Client: My target is acylphosphatase from Endopterygota: MSTKQIFSLDFEVFGKVQGVFFRKHTEKQAKLLGLRGWCMNTSQGTVRGQMEGALDKVNEMKFWLQSKGSPKSRIDKAVFSEMKEIPDYSFNAFTIKH

The starting nanobody is: QVKLEESGGGSVQAGGSLRLSCAASGHTYSIYAMGWFRQVPGKEREGVARISSDDRYIWYADSVRDRFTISQDNAKNTVYLQMNSLKLEDTAIYYCTLDLERRGRPLIIERVWGQGTQVTVSS

A model of the two together, with the target as the first chain:
């Protein structure tokens, strides 16, 4: 039985992030880090989502979202909710919402 | 008010090395990241490398991995970019960045940009 805590963080990423496979690369990175949640394009030209997982992995993903994205993307800024501990996962996987 | 001052740019032959420095002043945030972007005229800026203030997270663009090394001296609020094995395609204006976590709801990561320093790699 795991004693590790689960953390949740909402995010929104600004820049050249639509039409450049940013959501696909986000999904790939989240899966590599063992994170669950979702991301989607917004009508404002941003990508937003939610991630859940171990603290160190959520922090690593938070750093990644500000750094790389997809090959043709450009990250201008990111906005995050306050990180909060949750008792159980809310999601089974990390998925792209349409 | 936060200021970034880059130095260390210049001209070098392919295969050579340069070290860029950037000193940050005017902030008191404990959680931040510093990094480097570059821009070739007519192209969009691209990320080069980033490092978190606690040294736990370092990121490199694939095009520079194993050739460039980012490091920092937190006592001086200074980030460095050691650029080795320089190639013609590394020619660009290099910008220092400082990413600050601004408290609030939501938390906003505010990116501050330096003025840029030219790196020119010639054959």
């Amino acid at each position: 039985m795991s004693t590790k805590q689960i953390f949740s963080l909402d995010f929104e990423v600004f820049g050249k992030v639509q039409g450049v496979f940013f959501r696909k690369h986000t999904e790939k990175q989240a899966k590599l880090l063992g994170l669950r949640g979702w991301c989607m394009n917004t009508s404002q030209g941003t990508v937003r989502g939610q991630m859940e997982g171990a603290l160190d992995k959520v922090n690593e993903m938070k750093f990644w979202l500000q750094s790389k994205g997809s090959p043709k993307s450009r990250i201008d800024k990111a906005v995050f909710s306050e990180m909060k501990e949750i008792p159980d996962y809310s999601f089974n996987a990390f998925t792209i919402k349409h | 008010q936060v200021k970034l001052e880059e130095s260390g740019g210049g001209s070098v032959q392919a295969g050579g090395s340069l070290r860029l420095s950037c000193a940050a002043s005017g902030h008191t945030y404990s959680i931040y990241a510093m990094g480097w972007f570059r821009q070739v005229p007519g192209k969009e800026r691209e990320g080069v490398a980033r490092i978190s203030s606690d040294d736990r997270y370092i990121w490199y663009a694939d095009s520079v991995r194993d050739r460039f090394t980012i490091s920092q001296d937190n006592a001086k609020n200074t980030v460095y970019l050691q650029m080795n094995s320089l190639k013609l395609e590394d020619t660009a204006i290099y910008y220092c960045t400082l990413d600050l976590e601004r408290r609030g709801r939501p938390l906003i990561i505010e990116r501050v940009w330096g003025q840029g320093t030219q790196v020119t790699v010639s054959s």

How does it sit?

Consultant: Its CDR3 runs along a target strand, with L107 and I109 pairing backbone to backbone with target F80 and A78. CDR2 covers the target helix around F63, and framework E44 forms salt bridges with target K16 and R74. Numbering is sequential along each chain. The structures are modeled, so every effect on binding is a prediction rather than a measurement.

Client: What does P106Y do?

Consultant: Binder P106 rests on target V79. This candidate ranks far higher and becomes the running best. Tyrosine reaches target V79, F80 and S81, while binder Y32 gains helix contacts. Broader coverage probably helps.

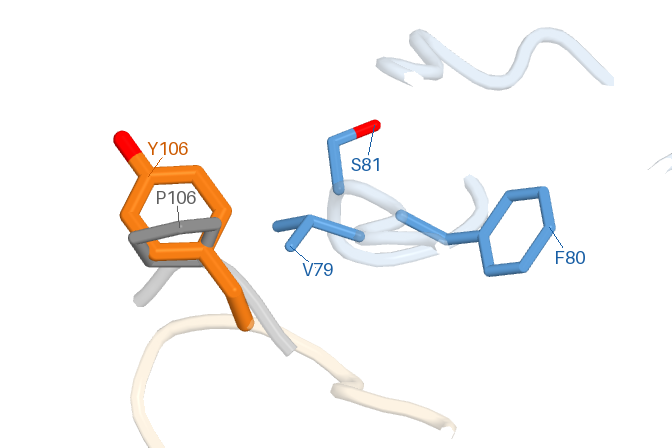
P106Y beside target V79, F80 and S81, with the old side chain gray, the new orange and target residues blue. Only one of the repeated predictions is pictured each time, with dashes for its possible hydrogen bonds; the text goes by what most predictions agree on, which may be fewer bonds.

Client: And Y32I with L107I?

Consultant: In CDR1, Y32 lies against target F63 and Q66, hydrogen-bonding to the F63 backbone; L107 pairs with target F80. The pair ranks far lower. I107 keeps the pairing, but I32 only grazes target Q66. Losing the tyrosine may be responsible, though this candidate cannot separate the mutations.

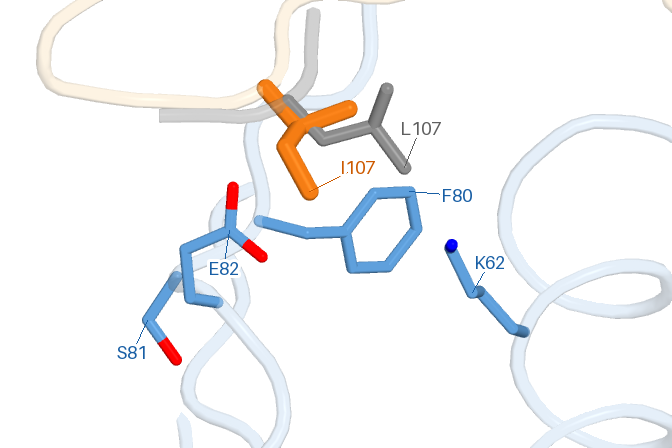
L107I with target K62, F80, S81 and E82.

Client: What about I108L?

Consultant: Binder I108 touches target K77 and V79. Leucine underperforms the running best in silico. It loses V79, so isoleucine's branching near the backbone may fit this strand better.

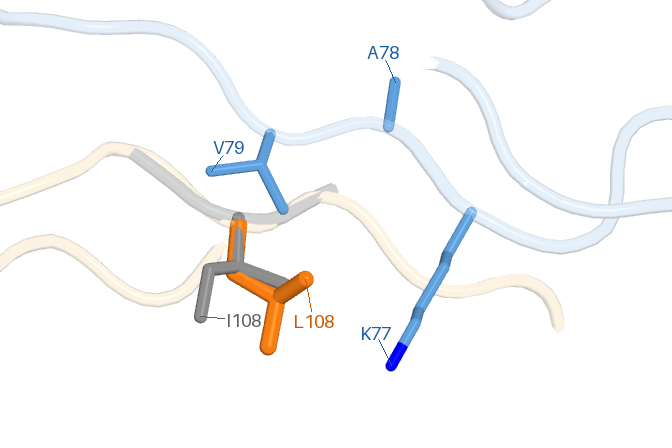
I108L with target K77, A78 and V79.

Client: How does Y57E fare?

Consultant: In CDR2, Y57 covers target N59, E60 and F63. The mutation ranks lower. Glutamate gives up N59 and brings negative charge near E60, suggesting repulsion.

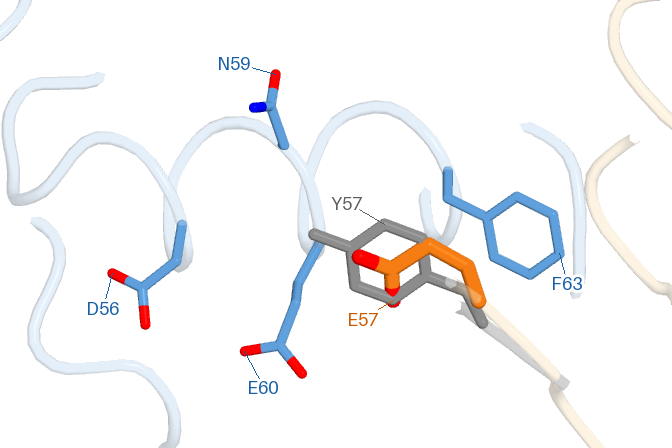
Y57E with target D56, N59, E60 and F63.

Client: Suppose D99S comes with I109N?

Consultant: In CDR3, D99 hydrogen-bonds to target Q66, and I109 sits against target Q66 and F80. This candidate ranks far lower. No reliable binding arrangement emerges, so contacts cannot show which mutation matters.

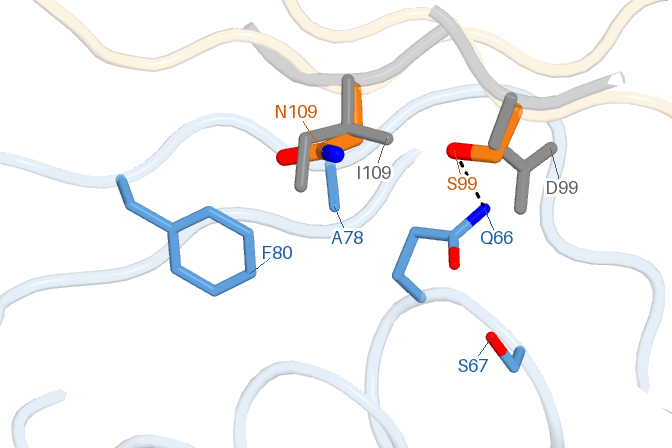
I109N and D99S with target Q66, S67, A78 and F80.

Client: And I108R?

Consultant: This replaces the isoleucine touching target K77 and V79, and it underperforms by a wide margin in silico. Arginine still reaches V79, but its positive charge probably repels K77.

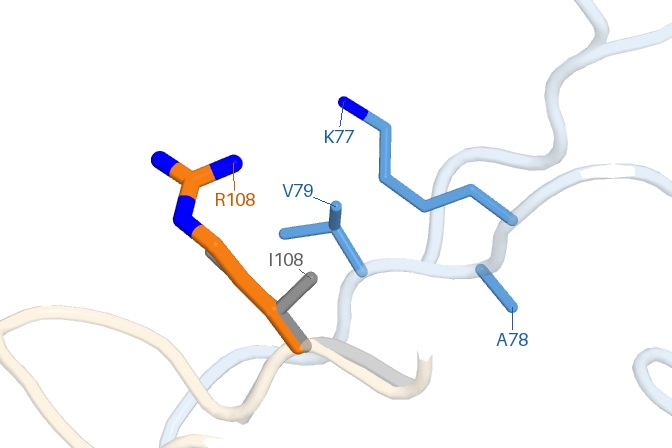
I108R with target K77, A78 and V79.

Client: What happens with Y32L?

Consultant: Binder Y32 contacts target F63 and Q66. Leucine ranks far lower, and the nanobody's placement becomes uncertain. The aromatic ring, its hydroxyl or both may help anchor the helix.

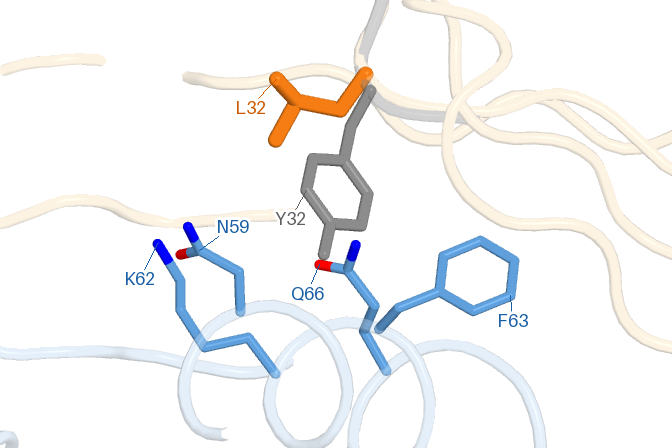
Y32L with target N59, K62, F63 and Q66.

Client: What about L107I alone?

Consultant: Binder L107 meets target F80 through both backbone and side chain. This candidate ranks higher and is the new running best. Isoleucine retains the backbone bond and shifts its packing to target E82; its preference for strand geometry may help. That points to Y32I as the liability in the earlier pair.

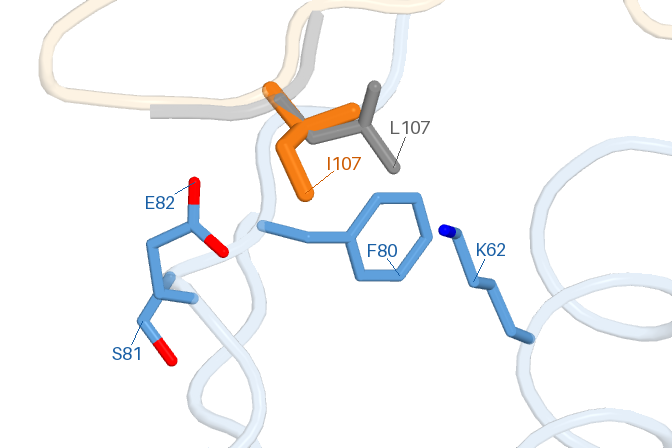
L107I with target K62, F80, S81 and E82.

Client: And W59G?

Consultant: In CDR2, W59 leans on target F63 and K68. Glycine ranks lower. It hardly reaches F63, and the missing ring probably leaves that surface uncovered.

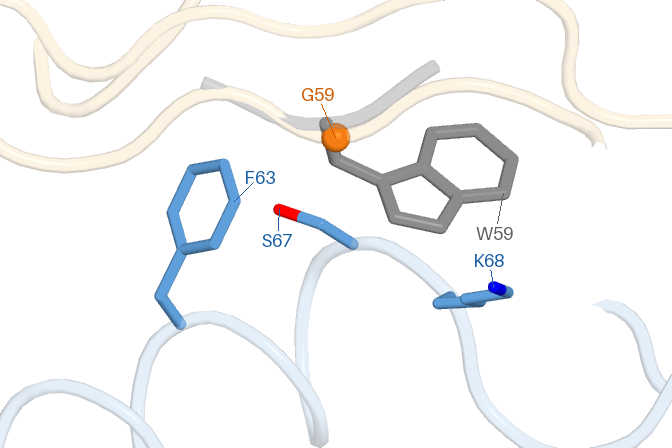
W59G with target F63, S67 and K68.

Client: How about D99E with I109P?

Consultant: Both original residues touch target Q66, and binder I109 also pairs with target A78. Together the mutations rank far lower, without a dependable model of the complex. Proline lacks the backbone hydrogen used in strand pairing, a plausible cause, but D99E may contribute.

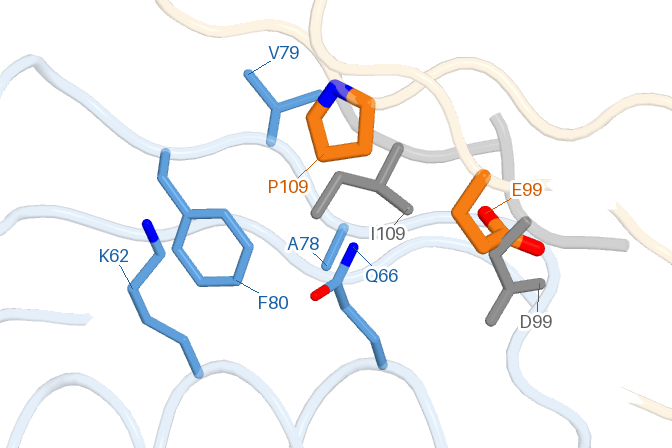
I109P and D99E with target K62, Q66, A78, V79 and F80.

Client: What does S52D do?

Consultant: Binder S52 touches target F63. The candidate ranks about level, so serine stays. Aspartate keeps that contact; binder R50 gains helix contacts while Y32 and D99 lose theirs with target Q66, perhaps an even trade.

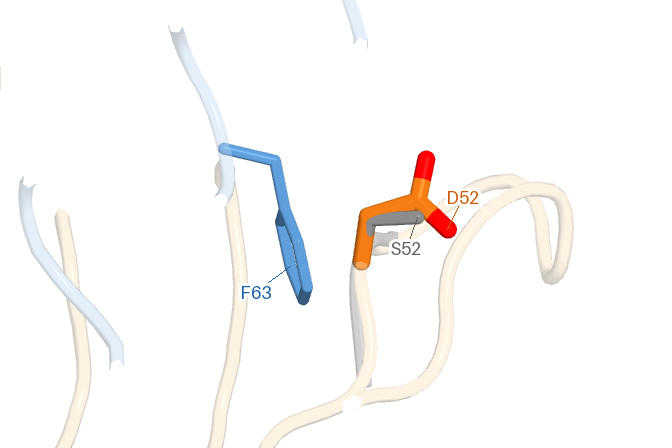
S52D with target F63.

Client: And D99Q?

Consultant: Binder D99 hydrogen-bonds to target Q66. Glutamine falls far below the running best in rank. It bonds to target S67 and the Q66 backbone, while binder W59 leaves target F63. The longer, neutral side chain may disturb nearby packing, though the contacts don't readily explain so large a drop.

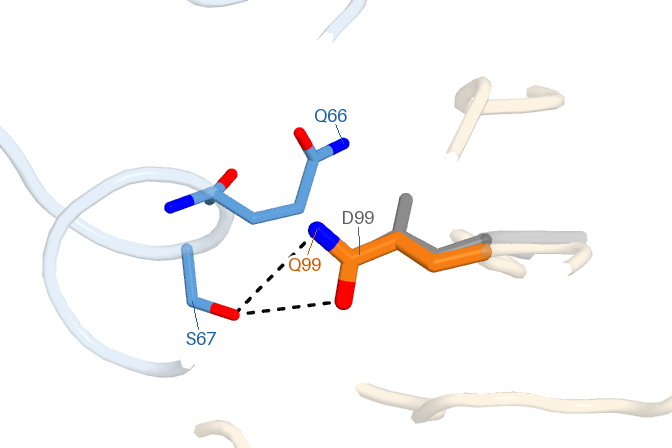
D99Q with target Q66 and S67.

Client: What about R50N with I108V?

Consultant: Binder R50 now touches target S67, and I108 meets target K77 and V79. The pair outperforms the running best in silico, and both mutations carry forward. N50 keeps S67, V108 keeps V79, and binder W59 gains a hydrogen bond to S67, although binder R111 loses bonds to target Q66 and I75. Smaller side chains may settle better here, but neither mutation can be credited alone.

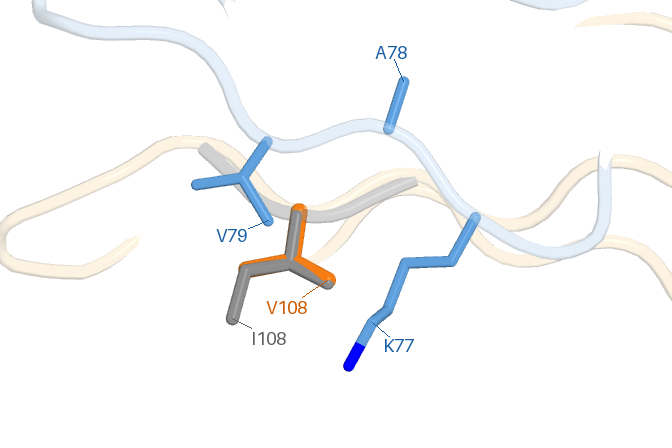
I108V with target K77, A78 and V79.

Client: How does Y32L fare on this background?

Consultant: Binder Y32 now spans target K62, F63 and Q66. Leucine again ranks far lower. It only skims Q66, and binder D99 loses its bond there, suggesting that tyrosine supports neighboring contacts too.

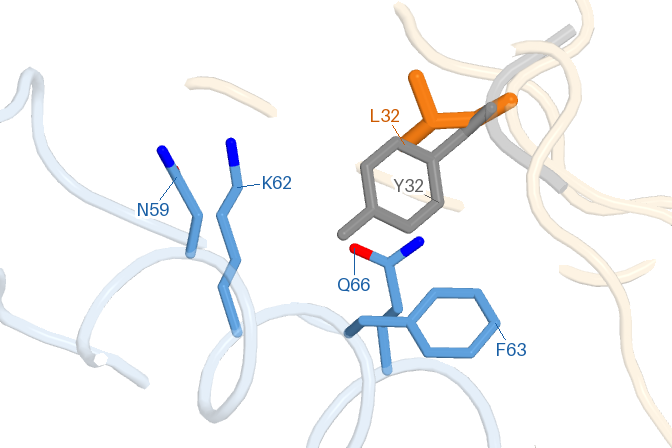
Y32L with target N59, K62, F63 and Q66.

Client: And Y32M with D99Y?

Consultant: Binder Y32 and D99 converge on target Q66. This candidate ranks lower. Methionine makes little contact, and Y99 rests on target S67 instead. Either mutation could loosen the predicted hold on Q66.

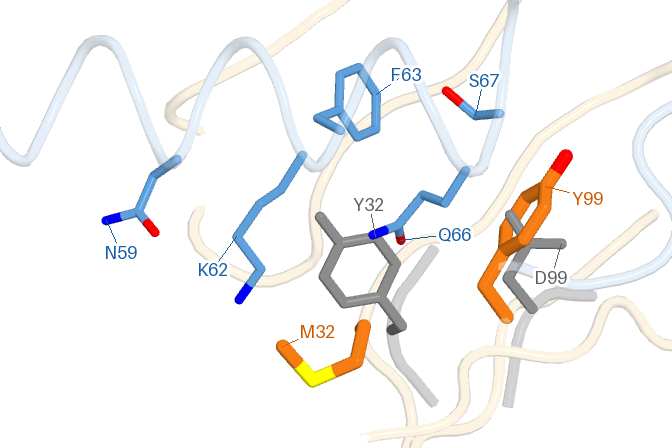
Y32M and D99Y with target N59, K62, F63, Q66 and S67.

Client: What about A33Q with I51A?

Consultant: Binder A33 and I51 just brush target F63. The combination underperforms in silico. Q33 gains target F63 and S67 and A51 stays peripheral, but binder Y32 loses packing against target K62 and F63. Glutamine may crowd the tyrosine, or alanine may weaken CDR2's support.

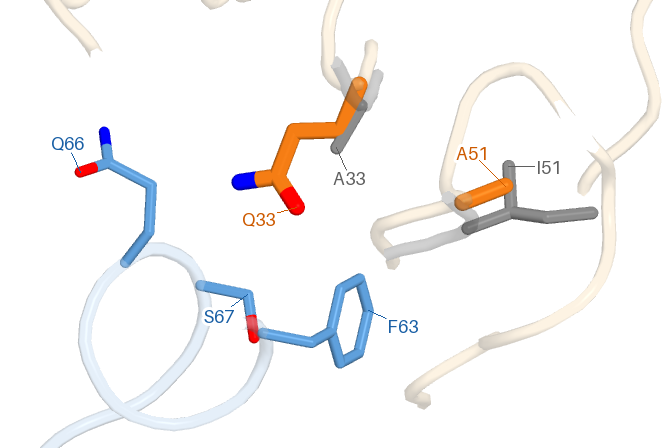
A33Q and I51A with target F63, Q66 and S67.

Client: And R111Q?

Consultant: Binder R111 pairs backbone to backbone with target D76. Glutamine ranks lower. The pairing survives, while binder Y32 loses target K62. Positive charge near D76 may be useful, but the contacts give no clear explanation.

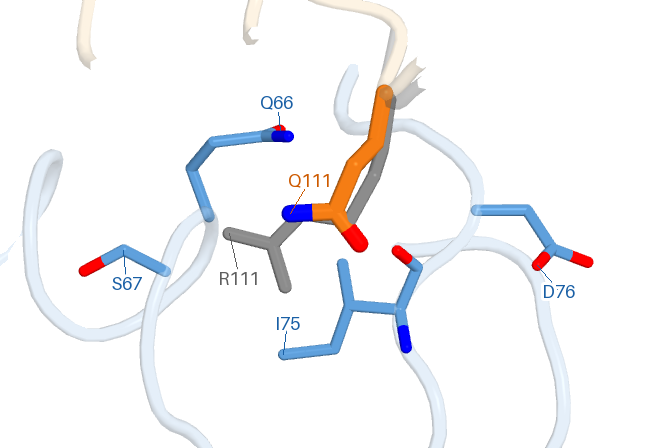
R111Q with target Q66, S67, I75 and D76.

Client: Which design is best overall?

Consultant: The one carrying R50N, P106Y, L107I and I108V ranks far higher than the start, with a confidently predicted interface. Its sequence is: QVKLEESGGGSVQAGGSLRLSCAASGHTYSIYAMGWFRQVPGKEREGVANISSDDRYIWYADSVRDRFTISQDNAKNTVYLQMNSLKLEDTAIYYCTLDLERRGRYIVIERVWGQGTQVTVSS

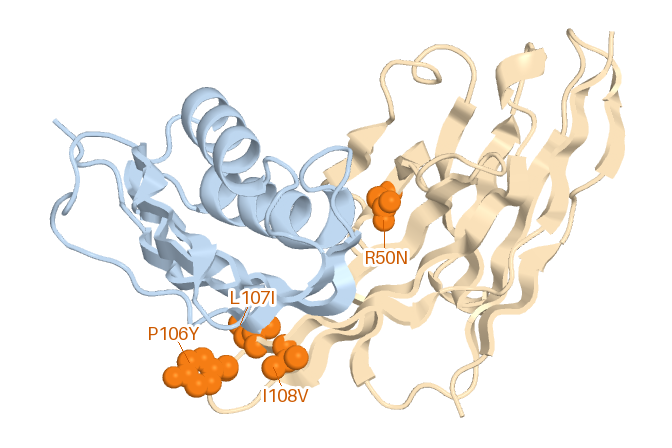
The final complex, with the target pale blue, the binder pale orange and side chains differing from the start as orange spheres.

Client: So what does this target want from a binder?

Consultant: The predictions favor holding its strand and helix together. Along the strand, binder positions 107, 109 and 111 pair with the backbone of target F80, A78 and D76. The preferred side chains are tyrosine at 106, hydrophobic ones branched near the backbone at 107 and 108, and arginine at 111. Isoleucine looks suitable at 109, though it changes only in paired mutations.

Around target F63, Q66 and S67, the predictions favor aromatic binder residues Y32, Y57 and W59, plus the short, acidic D99. They disfavor aliphatic replacements at 32, glycine at 59, glutamine at 99, negative charge beside target E60 and positive charge at 108, beside target K77.